# Tuning a nanobody against a bacterial exonuclease

Our target is a bacterial exonuclease, or possibly one domain of it: MDAYIDIETSYEMEITVIGIYLSNRRFKQFIGSQLTRDSILNSLKGVKRIFTYNGDRFDIPMIRRVFDVDLTTEFECFDLMRECHRKKLYGGLKGVERILGIRRKTEGIDGYQAMRLWHEYKEYGNNRALKVLLMYNKEDTVNLCRIKQLILKRYGKEGIAT

Our starting binder is this nanobody: EVQLVESGGGLVQPGGSLRLSCAASGSISGIFFMAWYRQAPGKGRELVAGINNGGNTIYADSVKGRFTISRDNAKNTLYLQMNSLRPEDTAVYYCAFFYLRPGDTKAFAYWGQGTLVTVSS

The site combines the target's loop residues Tyr11, Met13 and Asn54, helical residues Arg57, Phe58, Tyr112 and Met115, and an acidic Asp6 on a strand. All three binder CDRs and part of the framework meet it. Numbering is sequential along each chain, with no antibody scheme applied.

Nobody has measured binding here; every structure and effect is a computed prediction. We compare each candidate with the parent, the best design so far.

## F108Y

We begin in CDR3, where Phe108 rests against the target's Arg57 and Phe58, and add a hydroxyl. The verdict on F108Y: likely a far looser binder than the parent.

Tyrosine keeps Phe58 and hydrogen-bonds to the target's Asn54, but leaves Arg57. In this setting, the bond may not repay the lost packing.

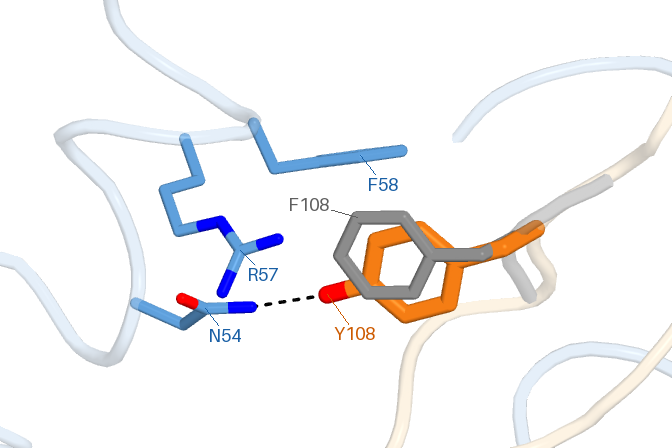
F108Y near target Asn54, Arg57 and Phe58, with the old side chain gray, the new one orange and target residues blue. Throughout, dashed lines are the polar contacts of just the one model drawn; the text goes by what most predictions agree on, which may be fewer bonds.

## F33N/P102I/A107K

Phe33 in CDR1 touches the target's Tyr11 and Tyr112. In CDR3, Pro102 grazes target Gly91 and Gly92, and Ala107 meets Gly111. Introduced together, these mutations are predicted to impair binding severely.

No reliable pose emerges. Losing an aromatic ring and inserting a long lysine are both plausible causes.

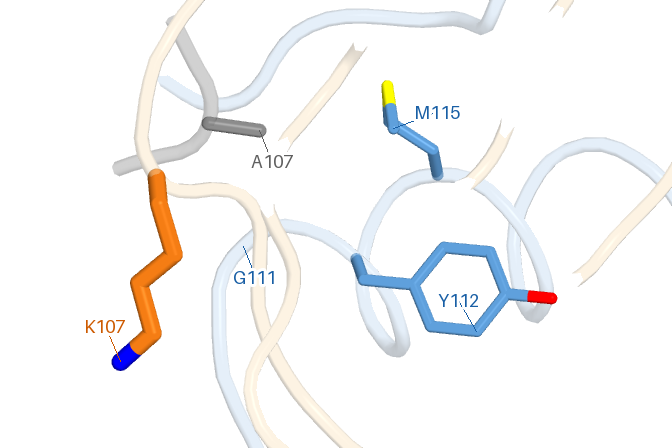
A107K, laid onto the parent's pose, beside target Gly111, Tyr112 and Met115.

## A107V

Now only Ala107, the neighbor of target Gly111, grows. Set against the parent, A107V is about indistinguishable in predicted binding.

Valine keeps Gly111 and reaches the target's Met115. There seems to be room for it but little reward, so alanine stays.

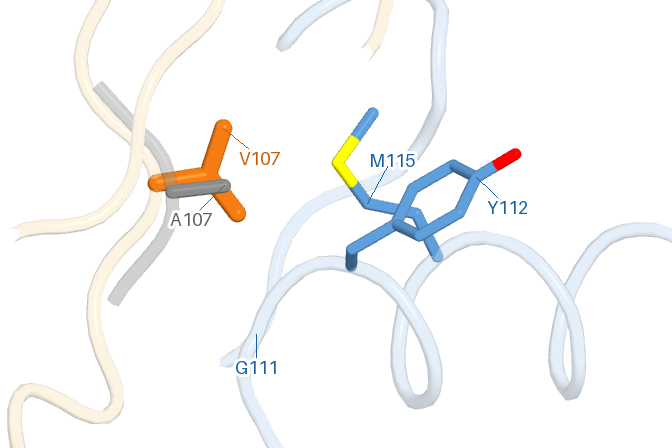
A107V beside target Gly111, Tyr112 and Met115.

## Y99F

Tyr99 in CDR3 only brushes the target's Arg57. With its hydroxyl removed, the hold on the target should persist much as it is.

Phenylalanine has no stable contact. Elsewhere, Lys106 gains a hydrogen bond to the backbone of target Ile7, while Ala107 leaves Gly111. The hydroxyl looks dispensable, but the parent stands.

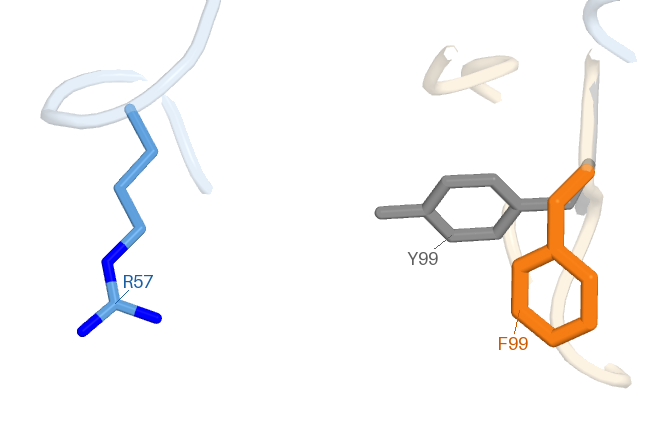
Y99F near target Arg57.

## F108K

Here lysine replaces the ring lying against target Arg57 and Phe58. The call for F108K: likely much looser than the parent.

The binder's placement becomes uncertain. Presumably a positive charge is a poor substitute for a ring beside arginine.

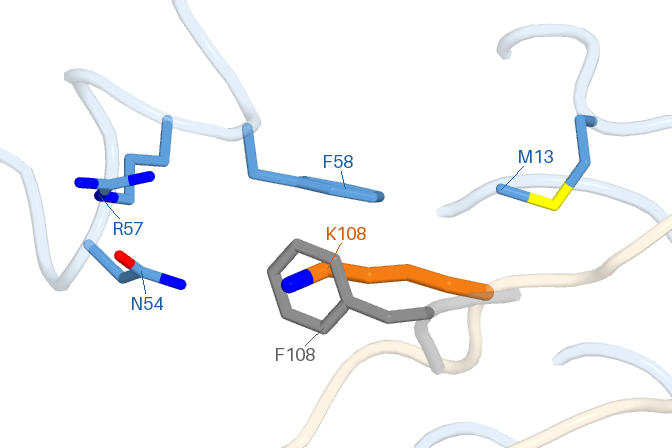
F108K among target Met13, Asn54, Arg57 and Phe58.

## P102L/G103L/T105S

In CDR3, Pro102 skims target Gly91 and Gly92, and Gly103 bonds backbone to backbone with Leu93 and Lys94. Thr105 touches those two and Asp140, and hydrogen-bonds to Gly111 and Tyr136. In this binder, the mutations are expected to impair binding badly.

There is no dependable pose to inspect. Replacing proline and glycine may reshape the loop, though we cannot separate the effects.

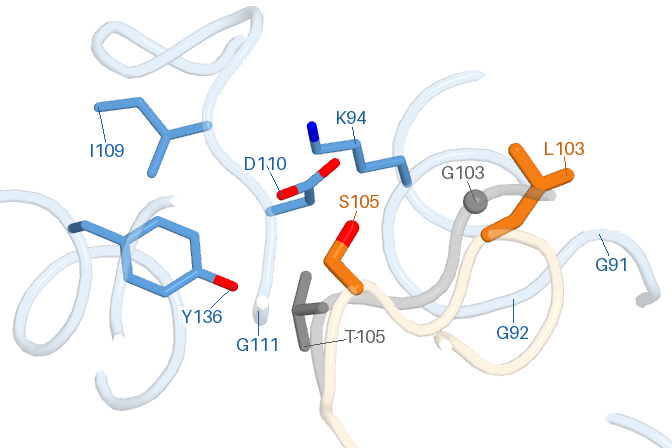
T105S and G103L near target Gly91, Gly92, Lys94, Gly111 and Tyr136.

## N52D

Asn52 in CDR2 hydrogen-bonds to the target's Tyr112, and we swap its amide for a carboxylate. Compared with the parent, N52D comes out superior in predicted binding, and it becomes the new parent.

Aspartate keeps that bond, while Ala107 loses target Gly111. The contacts don't explain the gain, but a charged oxygen may accept the tyrosine's hydrogen bond more strongly.

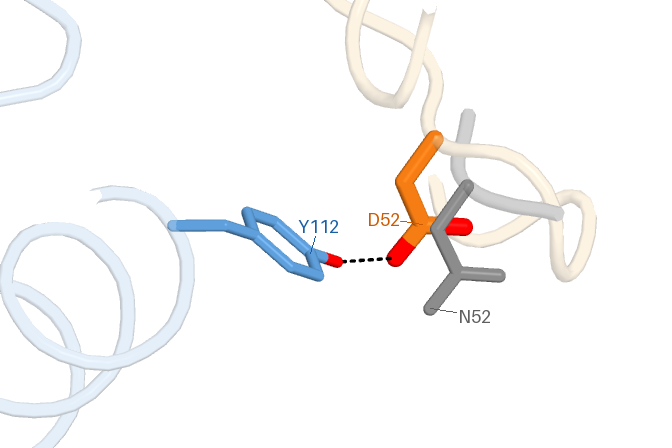
N52D beside target Tyr112.

## F33L/Y99F/K106Y

In this parent, Phe33 touches target Tyr11 and Tyr99 grazes Arg57. Lys106, in CDR3, salt-bridges to the target's Asp6 and Asp59 and leans on Phe58. With these mutations applied, the association should weaken sharply.

No trustworthy pose is found. Y99F alone was about neutral earlier, so suspicion falls on losing the Phe33 ring or the lysine's charge.

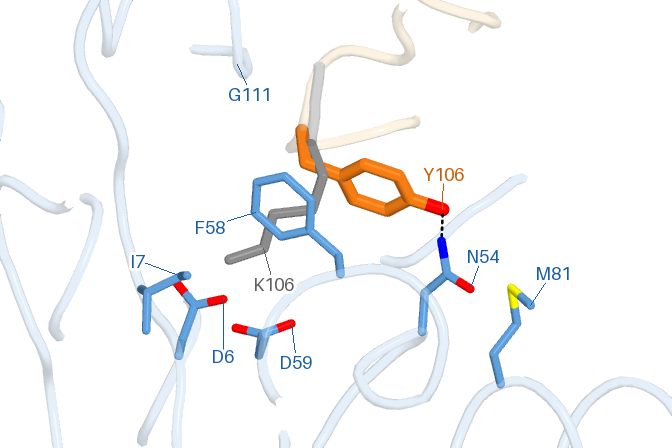
K106Y among target Asp6, Ile7, Phe58 and Asp59.

## F108K with Asp52

We put lysine at 108 in the N52D parent, where phenylalanine still meets target Arg57 and Phe58. The reading: likely looser than the parent.

This time there is a pose. Lysine abandons both partners and merely brushes target Asn54, and the binder's Arg101 is no longer near Arg57. Easing that repulsion apparently cannot replace the ring.

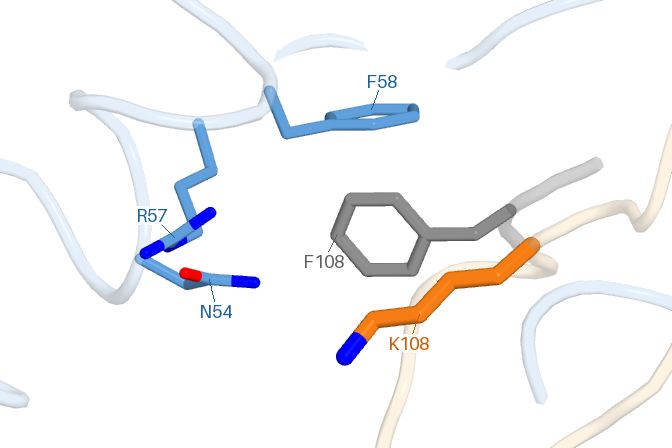
F108K near target Asn54, Arg57 and Phe58.

## L100A/P102Y/F108I

Within CDR3, Leu100 contacts target Asp110 and Tyr112, Pro102 grazes Gly91 and Gly92, and Phe108 covers Arg57 and Phe58. Brought into the binder, this trio is predicted to impair binding.

Tyr102 hydrogen-bonds to and lies against the target's Arg98, but Ala100 has no steady partner and Ile108 only skims Asn54. The lost packing probably outweighs the new contact.

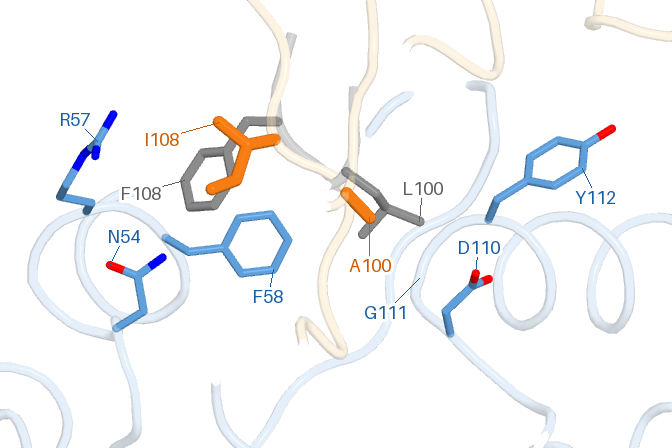
F108I and L100A near target Asn54, Arg57, Phe58, Asp110 and Tyr112.

## F32S/I58V/P102I

Phe32 in CDR1 sits against target Tyr112 and Met115, Ile58 in CDR2 against Tyr11 and His119, and Pro102 lightly against Gly91 and Gly92. Beside the parent, this candidate's computed binding is inferior.

Ser32 hardly reaches Tyr112, Val58 keeps only His119, and Ile102 grazes Gly91. Framework Tyr37 gains packing with target Tyr11, but the smaller side chains likely leave too much surface uncovered.

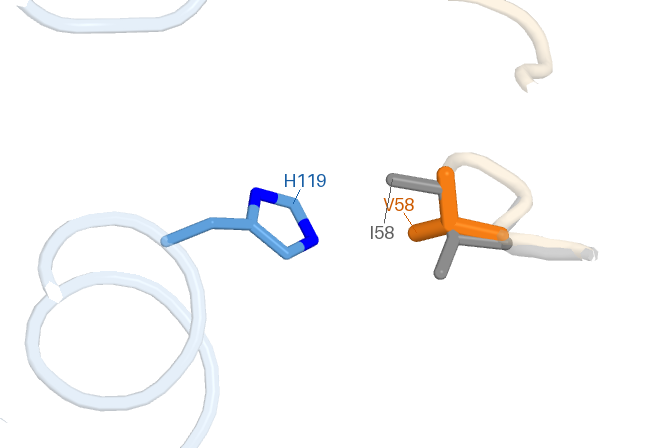
I58V beside target His119, with the old binder laid onto the new pose.

## L100G

Next we remove the side chain of Leu100, which lies against target Asp110 and Tyr112. With L100G applied, the grip should weaken greatly.

Glycine makes no lasting contact, and the binder's Ile58 loses target His119, although Tyr37 and Ala107 gain packing. Position 100 seems to need bulk, and glycine may also loosen the loop.

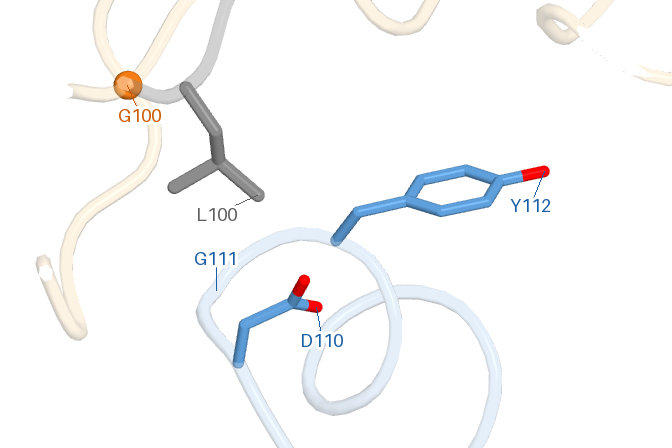
L100G near target Asp110, Gly111 and Tyr112.

## F32V/D52N/L100F

Phe32 touches target Tyr112 and Met115, Asp52 bonds to Tyr112, and Leu100 meets Asp110 and Tyr112. The result for this candidate: likely looser than the parent.

Val32 loses Met115, Phe100 keeps only Asp110, and Asn52 retains the hydrogen bond; Ile58 leaves target His119. Undoing the favorable N52D probably contributes, so this says little about L100F itself.

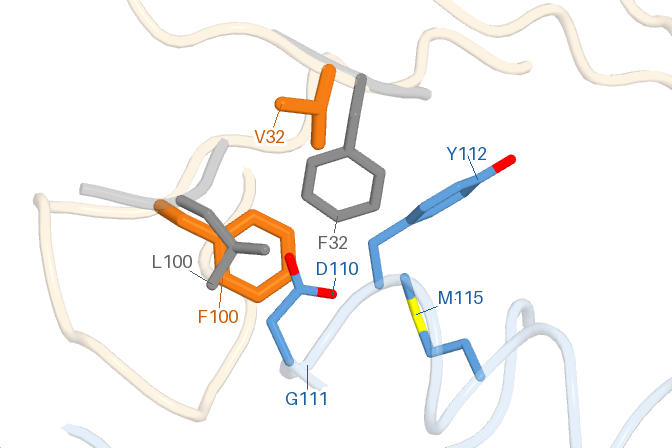
L100F and F32V near target Asp110, Tyr112 and Met115.

## F32W

Now we enlarge the Phe32 ring, which spans target Tyr112 and Met115. Placed in this binder, F32W is expected to impair binding.

Tryptophan keeps Tyr112 but loses Met115, as serine and valine did. Fit apparently matters more here than sheer size.

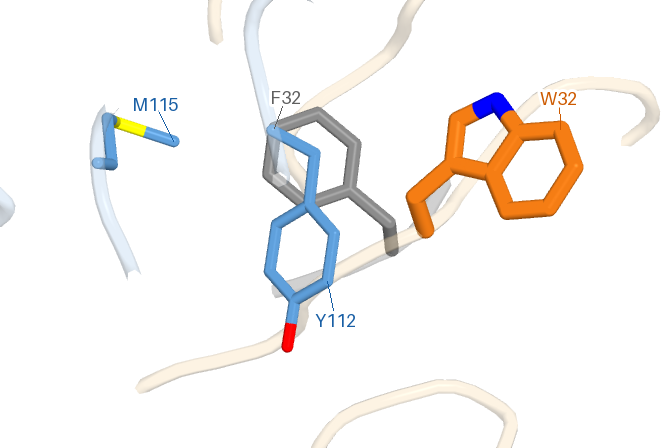
F32W beside target Tyr112 and Met115.

## F98H/L100F/F108Y

In CDR3, Phe98 contacts target Met13 and Met115, Leu100 contacts Asp110 and Tyr112, and Phe108 contacts Arg57 and Phe58. Weighed against the parent, this candidate is superior in predicted binding, and we carry all three mutations forward.

His98 keeps both methionines and Phe100 keeps Asp110. Tyr108 hydrogen-bonds to target Asn54 while holding both Phe58 and Arg57. In the framework, Tyr37 gains packing with target Tyr11, Leu47 trades packing against Glu12 for a backbone hydrogen bond, and Asp61 bonds to Tyr124. Gly103 gives up its backbone bonds.

Remember that F108Y alone fared far worse in the starting design. The binder may now sit differently, letting tyrosine add a bond without sacrificing packing, but no single mutation can take the credit.

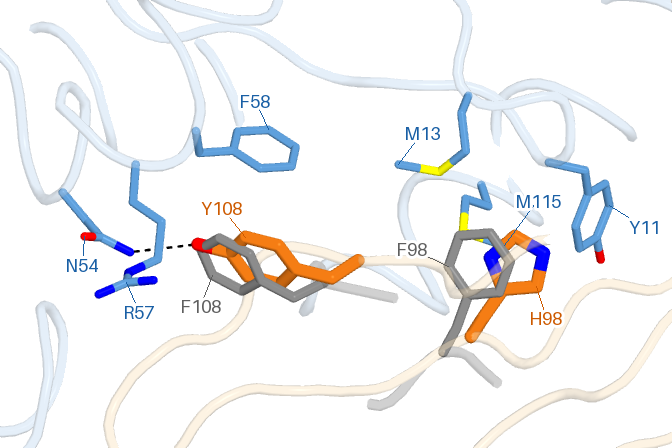
F108Y and F98H among target Met13, Asn54, Arg57, Phe58 and Met115.

## F32N/F33N/Y108D

Phe32 meets target Tyr112 and Met115, Phe33 meets Tyr11 and Tyr112, and Tyr108 engages Asn54, Arg57 and Phe58. When all three become small and polar, the association should weaken drastically.

No credible pose remains. Aspartate might pair with Arg57, but stripping away these rings probably costs far more.

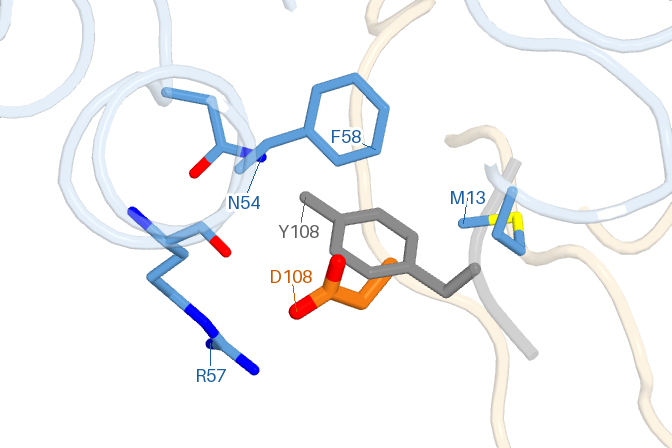
Y108D among target Met13, Asn54, Arg57 and Phe58.

## F100Q

Phe100 rests against the target's Asp110, and we replace it with polar glutamine. The forecast: likely far looser than the parent.

Glutamine still touches Asp110 and hydrogen-bonds to it and to the backbone of target Gly111 and Tyr112. Gly103 regains its backbone bonds, but Leu47 loses its Tyr11 contact and its bond to Glu12, and Asp61 loses Tyr124. The new bonds may not cover the cost of shedding water and disturbing the framework contacts.

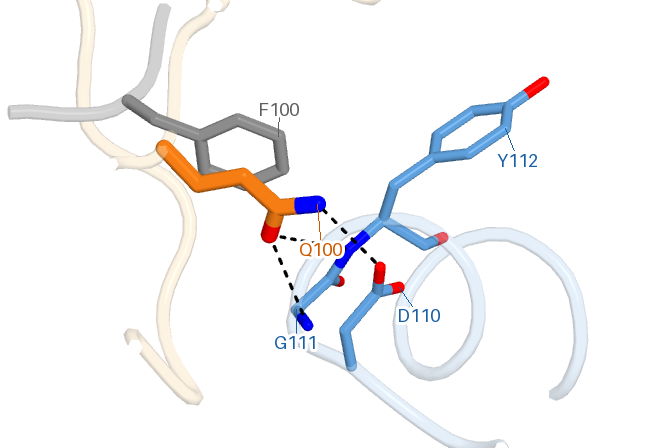
F100Q beside target Asp110, Gly111 and Tyr112.

## The resulting design

The best design overall carries N52D/F98H/L100F/F108Y. Its modelled interface is confident, and it is predicted to bind far better than the start.

Here is its sequence: EVQLVESGGGLVQPGGSLRLSCAASGSISGIFFMAWYRQAPGKGRELVAGIDNGGNTIYADSVKGRFTISRDNAKNTLYLQMNSLRPEDTAVYYCAFHYFRPGDTKAYAYWGQGTLVTVSS

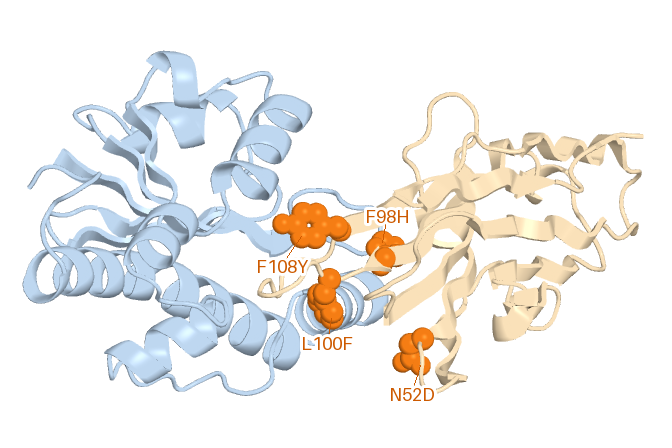
The final complex, with the target pale blue, the binder pale orange and side chains that differ from the start as orange spheres.

## What this target wants

The predictions favor rings against the target's tyrosines and methionines: binder Phe32 on Tyr112 and Met115, Phe33 on Tyr11 and Tyr112, and histidine or phenylalanine at 98 on Met13 and Met115. Framework Tyr37 and Leu47, with Ile58 in CDR2, complete the cover of target Tyr11.

They favor aspartate at binder position 52, facing Tyr112, and a bulky nonpolar residue at 100, against Asp110. Position 108 wants an aromatic ring touching both Arg57 and Phe58, with tyrosine favored only in the company of the other accepted mutations. Lys106 supplies a positive charge for target Asp6, and Thr105 bonds to the Gly111 backbone, though neither was changed alone. Positions 99 and 107 tolerate conservative swaps.

The predictions disfavor lysine at 108, tryptophan at 32, glycine or glutamine at 100, and combinations that strip out aromatic rings or rebuild the CDR3 tip. Above all, they warn against buying a new hydrogen bond at the price of existing packing.